# Changing a nanobody's interface with an anti-sigma factor antagonist

Our target was an anti-sigma factor antagonist from Acidobacteriota, or possibly one domain of it. The binding site lay mostly on helices, where hydrophobic side chains sat among polar ones.

Target sequence: MRDEPLSIEDLGLQNQKRILKLTGPLTISTLYEFQNLVRAEASASLVLDFSRVPYVDSAGVGALVGAYVRHQKEGHSLTLAGVNERVRNTLKVTQVENFFQYTDSLPQVA

Starting nanobody: QVQLVESGGGLVQPGGSLRLSCAASGSILNTLAVGWYRQAPGKQRELVAHILLGNRLNYADSVKGRFTISRDNAKNTVYLQMNSLKPEDTAVYYCNELRLGEFDEDGSVYELEVSWGQGTQVTVSS

In silico complex, binder last:
Amino acid sequence: MRDEPLSIEDLGLQNQKRILKLTGPLTISTLYEFQNLVRAEASASLVLDFSRVPYVDSAGVGALVGAYVRHQKEGHSLTLAGVNERVRNTLKVTQVENFFQYTDSLPQVA
Amino acid sequence: QVQLVESGGGLVQPGGSLRLSCAASGSILNTLAVGWYRQAPGKQRELVAHILLGNRLNYADSVKGRFTISRDNAKNTVYLQMNSLKPEDTAVYYCNELRLGEFDEDGSVYELEVSWGQGTQVTVSS
Repeated sequence: MRDEPLSIEDLGLQNQKRILKLTGPLTISTLYEFQNLVRAEASASLVLDFSRVPYVDSAGVGALVGAYVRHQKEGHSLTLAGVNERVRNTLKVTQVENFFQYTDSLPQVA
Repeated sequence: QVQLVESGGGLVQPGGSLRLSCAASGSILNTLAVGWYRQAPGKQRELVAHILLGNRLNYADSVKGRFTISRDNAKNTVYLQMNSLKPEDTAVYYCNELRLGEFDEDGSVYELEVSWGQGTQVTVSS
């Protein structure tokens, strides 16, 4: 069976950061839209709203690290907002937790 | 995977110093992360220090100000200078390296490649 779908809302630049809002799991079967969005542009620091991401698999972790590498090459950061305990633990056991910056939630957009 | 060989462990008195070395079989210049973990008896393995892509350094709170991580890219070697050693620093210290590999042929999917050394014992005892 396929995983649940992933949808991504591109909220554009806010305070010089590009914000993407993810809904659904980031996995081998759902990661391509995410990769296409982050591969096309790395000119600003990236914020990923993970508040609706229930879990990631190993391919999803790889996609996040790939996004990190692309942005690091341009001197830009990658922040994960609203990461749940399951996802945070996955990042820890795969040894990539310290790559990203973390925040509890995004500020409300005016 | 890269082969990692640690050296420099030993017995030292509290307040003493040791320098650990980790020789890698290949280039460590563009690794995602390279550094040191440690495991004391009966405890989980924990991060001590690592060098991330872009030369960003990260240290465990318990070692900040006492330990310094560095590398010599020409020698493919990572160092951990440990000063002001305490009994609670007693552990097996492991070199660790993380790389990003391609999962599929077109490079659309990535795979993390993890390498560990065999470990070197550090004992801080009076």

All structures here came from a model, and the binding effects were predicted from those structures, not measured. Residues are numbered sequentially along each chain, without an antibody numbering scheme.

At the outset, the nanobody reached target Val65 and Phe99 with CDR1, met the Tyr68 and Asn98 regions with CDR2, and stretched CDR3 from Gln95 across to Ile28. Each step changed the best design so far, which we will call the parent.

## Step 1: L32F and L52V

We began with a pair of leucines. Leu32 in CDR1 rested on target Val65 and Phe99, and Leu52 in CDR2 on target Asn98 and Phe99. The predicted effect was strongly negative, and the starting design stayed the parent. The model found no reliable binding pose. A ring at 32 may have crowded the interface, or the shorter valine may have left a gap.

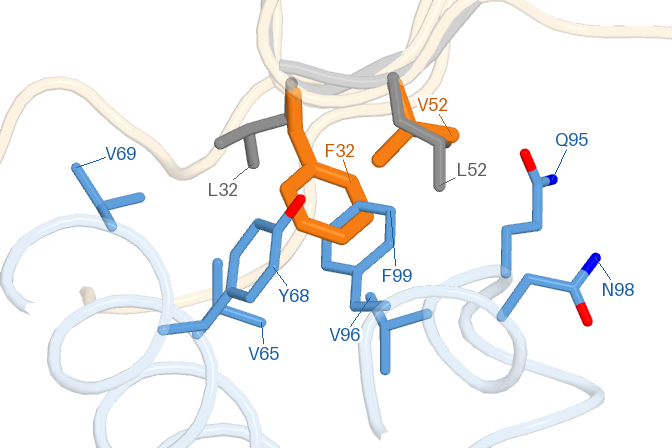
L32F and L52V, overlaid on the parent's pose near target Val65, Asn98 and Phe99, with old side chains gray, new ones orange and target residues blue. The close-ups each come from a single predicted structure, whose polar contacts are dashed; the text goes by what most predictions agree on, which may be fewer bonds.

## Step 2: L32W and R56F

Next, binder Leu32, beside target Val65 and Phe99, became tryptophan. Arg56 in CDR2, which hydrogen-bonded to the backbone of target Asn98 and Phe99, became phenylalanine. This was computed to be highly unfavorable, again without a dependable pose. Tryptophan needs much more room than leucine, and a phenylalanine side chain cannot replace arginine's hydrogen bonds, so either could have been responsible.

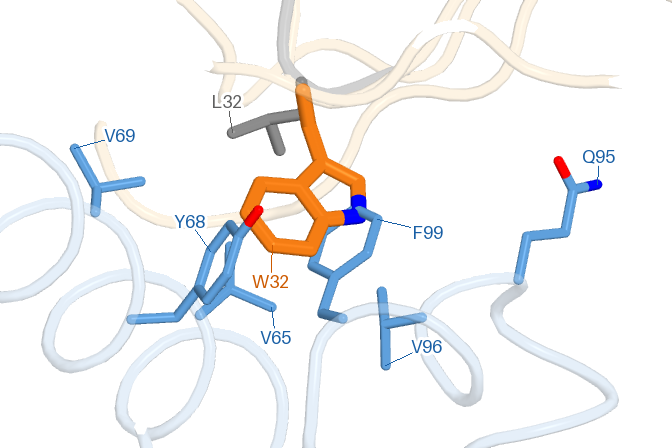
L32W, overlaid on the parent's pose near target Val65, Tyr68 and Phe99.

## Step 3: G54N and S108R

Gly54 in CDR2 only grazed target Gln72. Ser108 in CDR3 lay against target Tyr32, with a backbone hydrogen bond to target Gln35. The predicted effect was positive, and this variant became the parent. Asn54 now hydrogen-bonded to both the backbone and side chain of Gln72, while Arg108 kept serine's contacts. Pairing one amide with another plausibly helped, though the arginine may also have contributed.

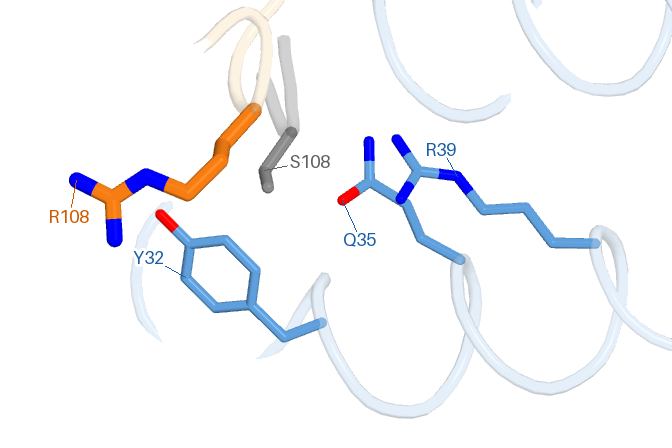
S108R beside target Tyr32, Gln35 and Arg39.

## Step 4: N96Q and L98I

In this parent's CDR3, Asn96 brushed target Gln95, and Leu98 packed against target Gln95 and Phe99. The changes were computed to be unfavorable and were dropped. Gln96 did gain a hydrogen bond to Gln95, and Ile98 kept leucine's partners. But binder Leu32 lost target Val65, and binder His50 and Leu52 stopped packing on target Asn98. Perhaps the local gain disturbed the wider fit.

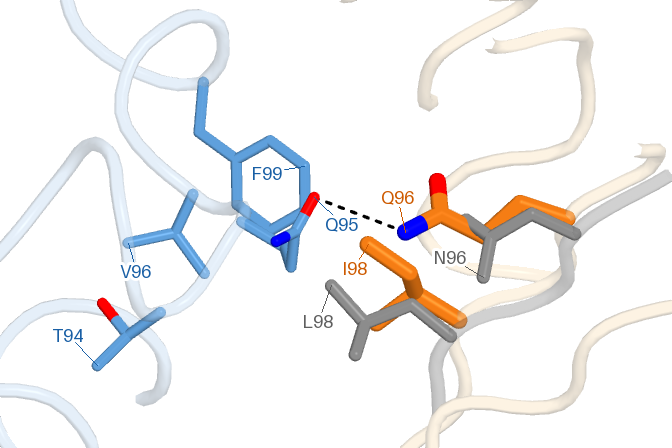
N96Q and L98I near target Thr94, Gln95, Val96 and Phe99.

## Step 5: N96I and G107T

Both CDR3 residues here made only glancing contact, Asn96 with target Gln95 and Gly107 with target Arg39. The predicted effect was negative, so the parent stood. Ile96 packed on Gln95, and Thr107 reached target Ile28 and Ala59. Other contacts appeared too, yet binder His50 and Leu52 lost their hold on target Asn98, and binder Leu32 left target Val65. The additions apparently did not repay the disruption.

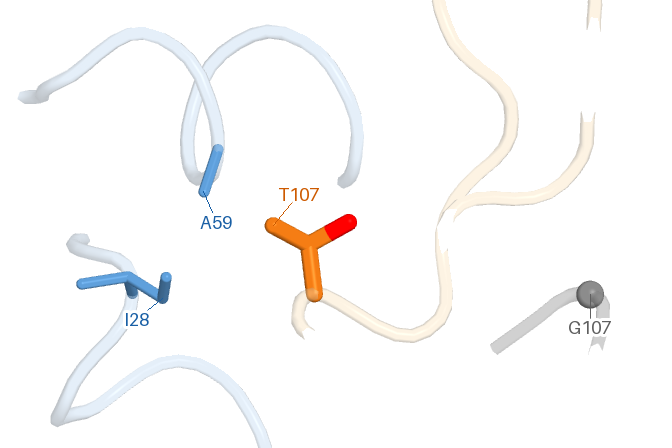
G107T near target Ile28 and Ala59, with the parent overlaid on the new pose.

## Step 6: L98T and R108K

Binder Leu98 covered target Gln95 and Phe99, while binder Arg108 met target Tyr32 and Gln35. Replacing them had a large negative predicted effect. Thr98 scarcely reached Gln95, Lys108 scarcely reached Tyr32, and the bond to Gln35 disappeared. Binder Leu100 also lost target Val65, although binder Val109 found new partners. Thinner packing at both changed positions was a likely cause.

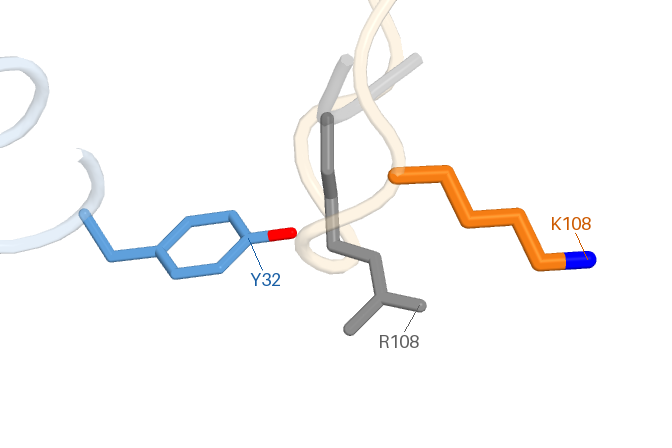
R108K beside target Tyr32.

## Step 7: L53Y and R108K

The same lysine was then paired with a change to CDR2's Leu53, which sat on target Tyr68 and Val69. Arg108, as before, touched target Tyr32 and Gln35. The pair was computed to be very unfavorable. Tyr53 kept only Val69, and Lys108 kept only the backbone bond to Gln35. Lysine had now twice packed poorly on Tyr32, suggesting that it shared arginine's charge without matching its fit.

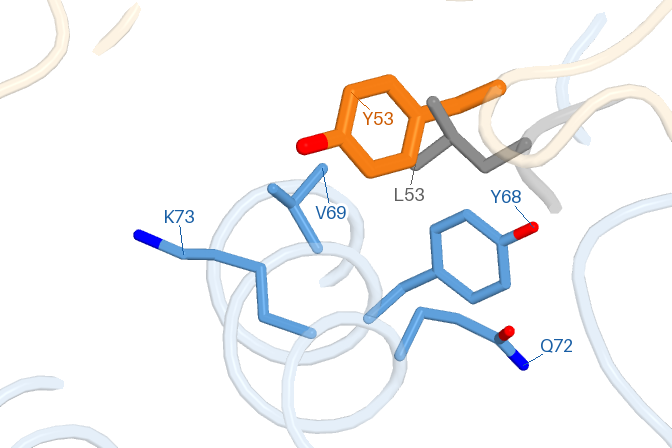
L53Y among target Tyr68, Val69, Gln72 and Lys73.

## Step 8: L32Y and R108N

We returned to binder Leu32, on target Val65 and Phe99, and binder Arg108, by target Tyr32 and Gln35. The predicted effect was sharply negative, and no trustworthy pose emerged. Every aromatic residue tried at binder position 32 had now ended this way. That pointed to limited space, although each had arrived with a second change.

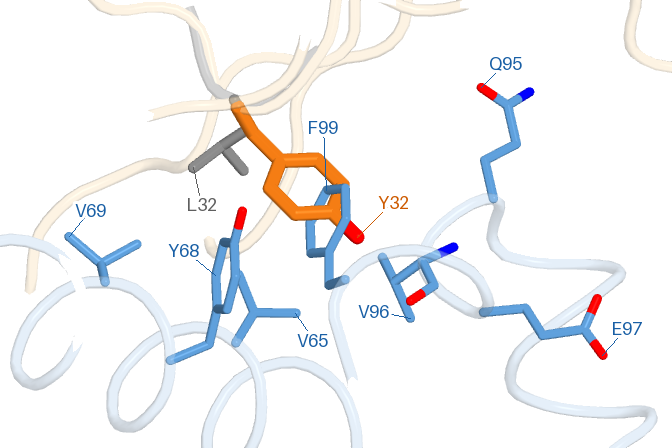
L32Y, overlaid on the parent's pose near target Val65, Tyr68 and Phe99.

## Step 9: A33N and N96A

Ala33 in CDR1 sat against target Phe99, and Asn96 in CDR3 lightly touched target Gln95. These changes were computed to be strongly unfavorable. The model could not settle on a pose, leaving no contacts to explain the result. One possibility was that asparagine was too large for the space beside Phe99.

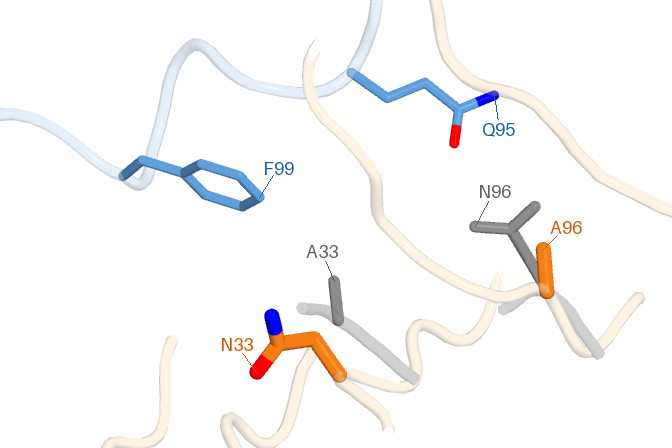
A33N and N96A, overlaid on the parent's pose near target Gln95 and Phe99.

## Step 10: L53K and G107M

Binder Leu53 leaned on target Tyr68 and Val69, while binder Gly107 skimmed target Arg39. Here the predicted effect was negative. Lys53 left its hydrophobic partners and only grazed target Gln72, and Met107 found no stable contact. Neighboring binder Asn54 lost its bond to the Gln72 side chain. The longer residues seemed to give up contacts without supplying replacements.

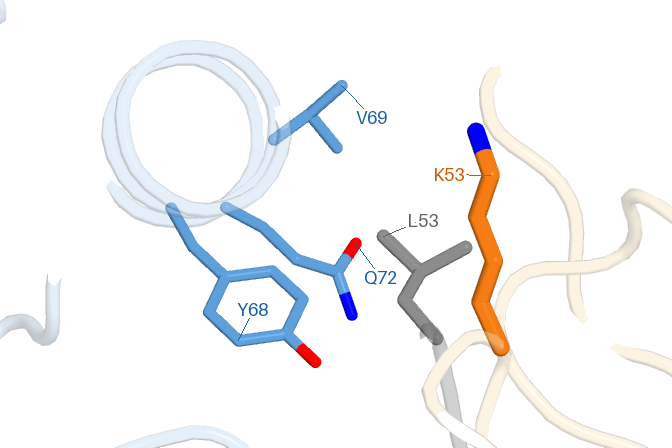
L53K near target Tyr68, Val69 and Gln72.

## Step 11: L32Q and L53Q

Glutamine replaced both binder Leu32, on target Val65 and Phe99, and binder Leu53, on target Tyr68 and Val69. The predicted effect was about neutral, and the parent was retained. Gln32 still touched Phe99, while Gln53 hydrogen-bonded to target Gln72. The pose shifted, trading some packing around target Asn98 and Phe99 for new CDR3 contacts. Neither leucine was therefore indispensable in the model, perhaps because flexible, neutral replacements let the nanobody resettle.

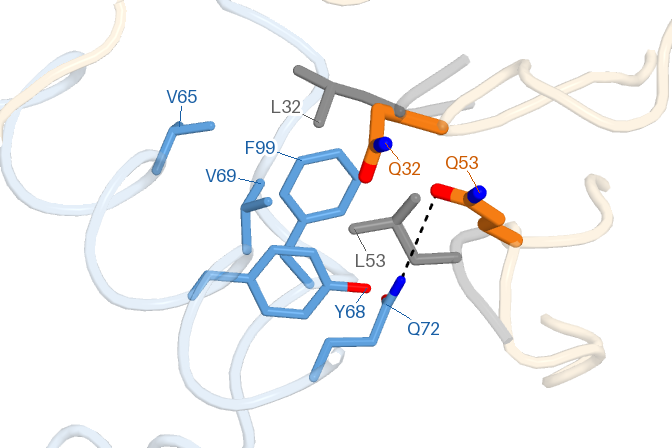
L32Q and L53Q near target Val65, Tyr68, Val69, Gln72 and Phe99.

## Step 12: L53F and N54I

These CDR2 neighbors had different jobs: Leu53 packed on target Tyr68 and Val69, and Asn54 hydrogen-bonded to target Gln72. Changing them was computed to be unfavorable by a wide margin. Phe53 left Tyr68 and lay along target Val69, Gln72 and Lys73. Ile54 touched Gln72, but its side chain could not hydrogen-bond. Greasy contact was probably a poor substitute at this polar edge.

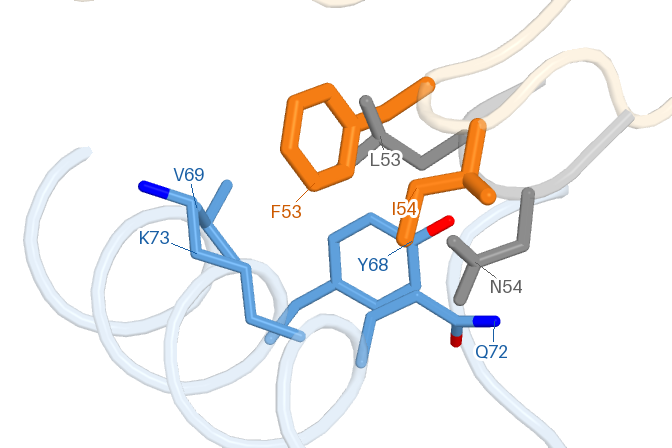
L53F and N54I near target Tyr68, Val69, Gln72 and Lys73.

## Step 13: A33S and V114P

Ala33 in CDR1 touched target Phe99, and Val114 in CDR3 just reached target Gln95. The changes were computed to be favorable, and both passed into a new parent. Ser33 and Pro114 kept the same contacts, so those did not explain the gain. Serine was evidently small enough to fit, and proline may have steadied the loop.

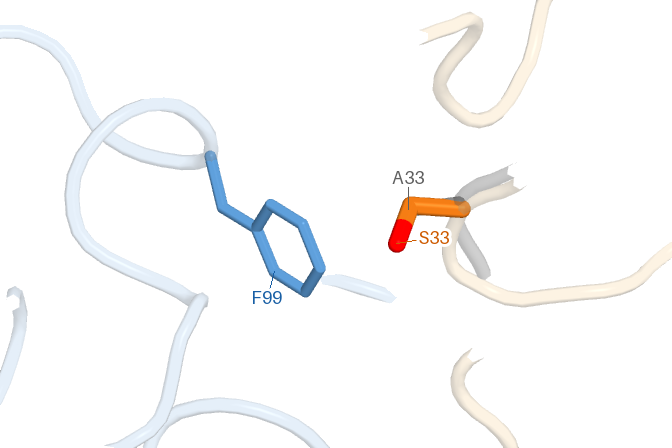
A33S beside target Phe99.

## Step 14: L53F and V109D

In the new parent, binder Leu53 still rested on target Tyr68 and Val69, and Val109 in CDR3 on target Ile28. The predicted effect was markedly negative. Phe53 touched target Val69 and Lys73, while Asp109 had no lasting partner. Binder Asn54 also lost its bond to the backbone of target Gln72. A charge likely suited Ile28 poorly, and the ring may have unsettled CDR2.

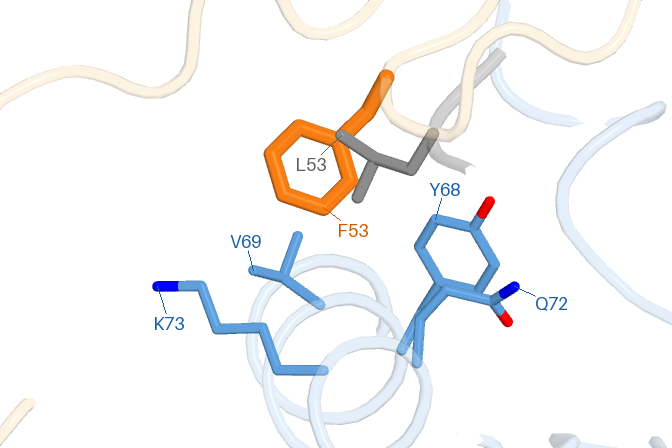
L53F among target Tyr68, Val69, Gln72 and Lys73.

## Step 15: L98Y and Y110E

Within CDR3, Leu98 now packed on target Gln95, while Tyr110 lay over target Gly62 and hydrogen-bonded to target Arg39. The pair was computed to be highly unfavorable. Tyr98 added contacts with target Val96 and the backbone of target Thr94, but Glu110 held nothing steadily. The pose moved, creating a salt bridge from binder Asp106 to Arg39 while shedding contacts with target Asn98 and Val65. Losing a flat ring over glycine's exposed helix surface may have been costly.

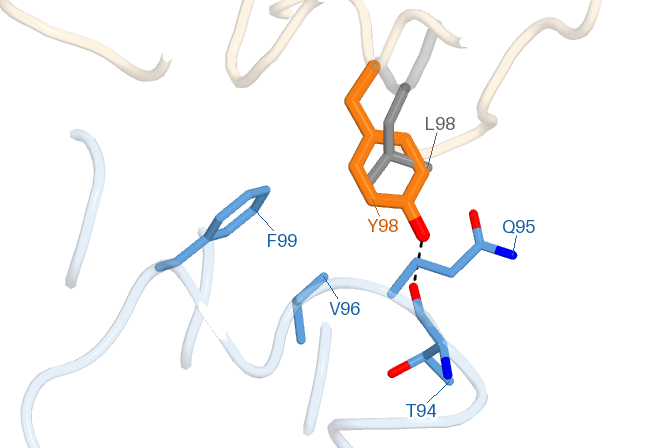
L98Y near target Thr94, Gln95, Val96 and Phe99.

## Step 16: L100Y and L112I

Both of these CDR3 leucines packed on target Val65, and Leu112 also reached target Val96. The predicted effect was negative. Tyr100 added target Val69 and a hydrogen bond to the backbone of target Gly66. Ile112 exchanged Val96 for target Val61, and binder Val109 lost target Ile28. The altered shapes may have displaced the loop, despite the new bond.

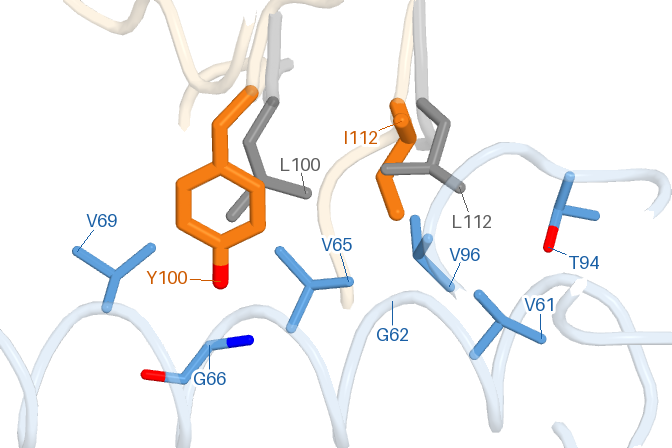
L100Y and L112I near target Val61, Val65, Gly66, Val69 and Val96.

## Step 17: L100V and P114G

In CDR3, Leu100 rested on target Val65, and Pro114 lay at the fringe of target Gln95. The changes were computed to be very unfavorable, with no convincing pose, and were discarded. Valine may have fallen short of Val65, or glycine may have loosened the loop.

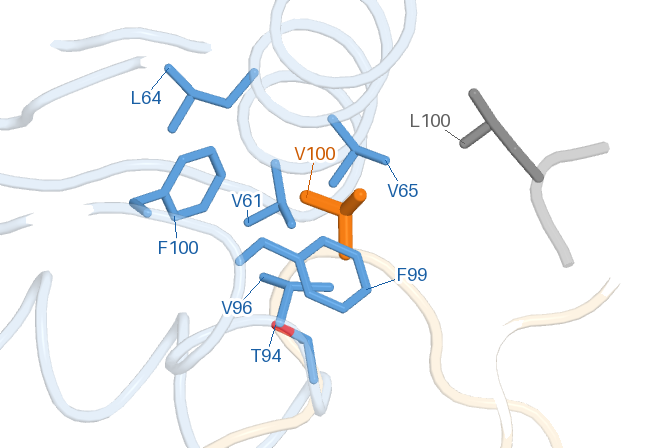
L100V, overlaid on the parent's pose near target Val61, Val65, Val96 and Phe99.

## What this target wanted

The best design came from step 13 and carried A33S, G54N, S108R and V114P. Its modelled interface was confident, and its predicted binding was far better than the start's.

Final nanobody: QVQLVESGGGLVQPGGSLRLSCAASGSILNTLSVGWYRQAPGKQRELVAHILLNNRLNYADSVKGRFTISRDNAKNTVYLQMNSLKPEDTAVYYCNELRLGEFDEDGRVYELEPSWGQGTQVTVSS

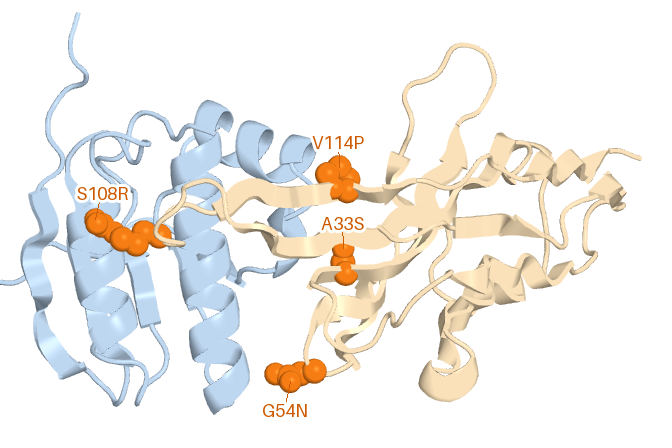
The final complex, with the target pale blue, the binder pale orange and side chains that differ from the start as orange spheres.

Since changes always came in pairs, the lessons for single positions remain inferences. The predictions favored a compact hydrophobic center, with binder leucines at 32, 52, 100 and 112 covering target Val65, Val96 and Phe99, and a small residue at 33. Binder Leu53 suited target Tyr68 and Val69, binder Leu98 suited target Gln95, and binder Val109 suited target Ile28.

Around that center, they favored polar partners: binder Asn54 for target Gln72, binder His50 for target Asn98, and binder Arg56 for the target backbone at 98 and 99. In CDR3, they favored Arg108 against target Tyr32, Tyr110 between target Gly62 and Arg39, and Pro114 at the margin.

They argued against aromatic rings at binder positions 32 and 53, lysine at 108, and acidic residues at 109 and 110. They also gave little reason to add a contact at the expense of established ones. The gains came when the existing fit was preserved.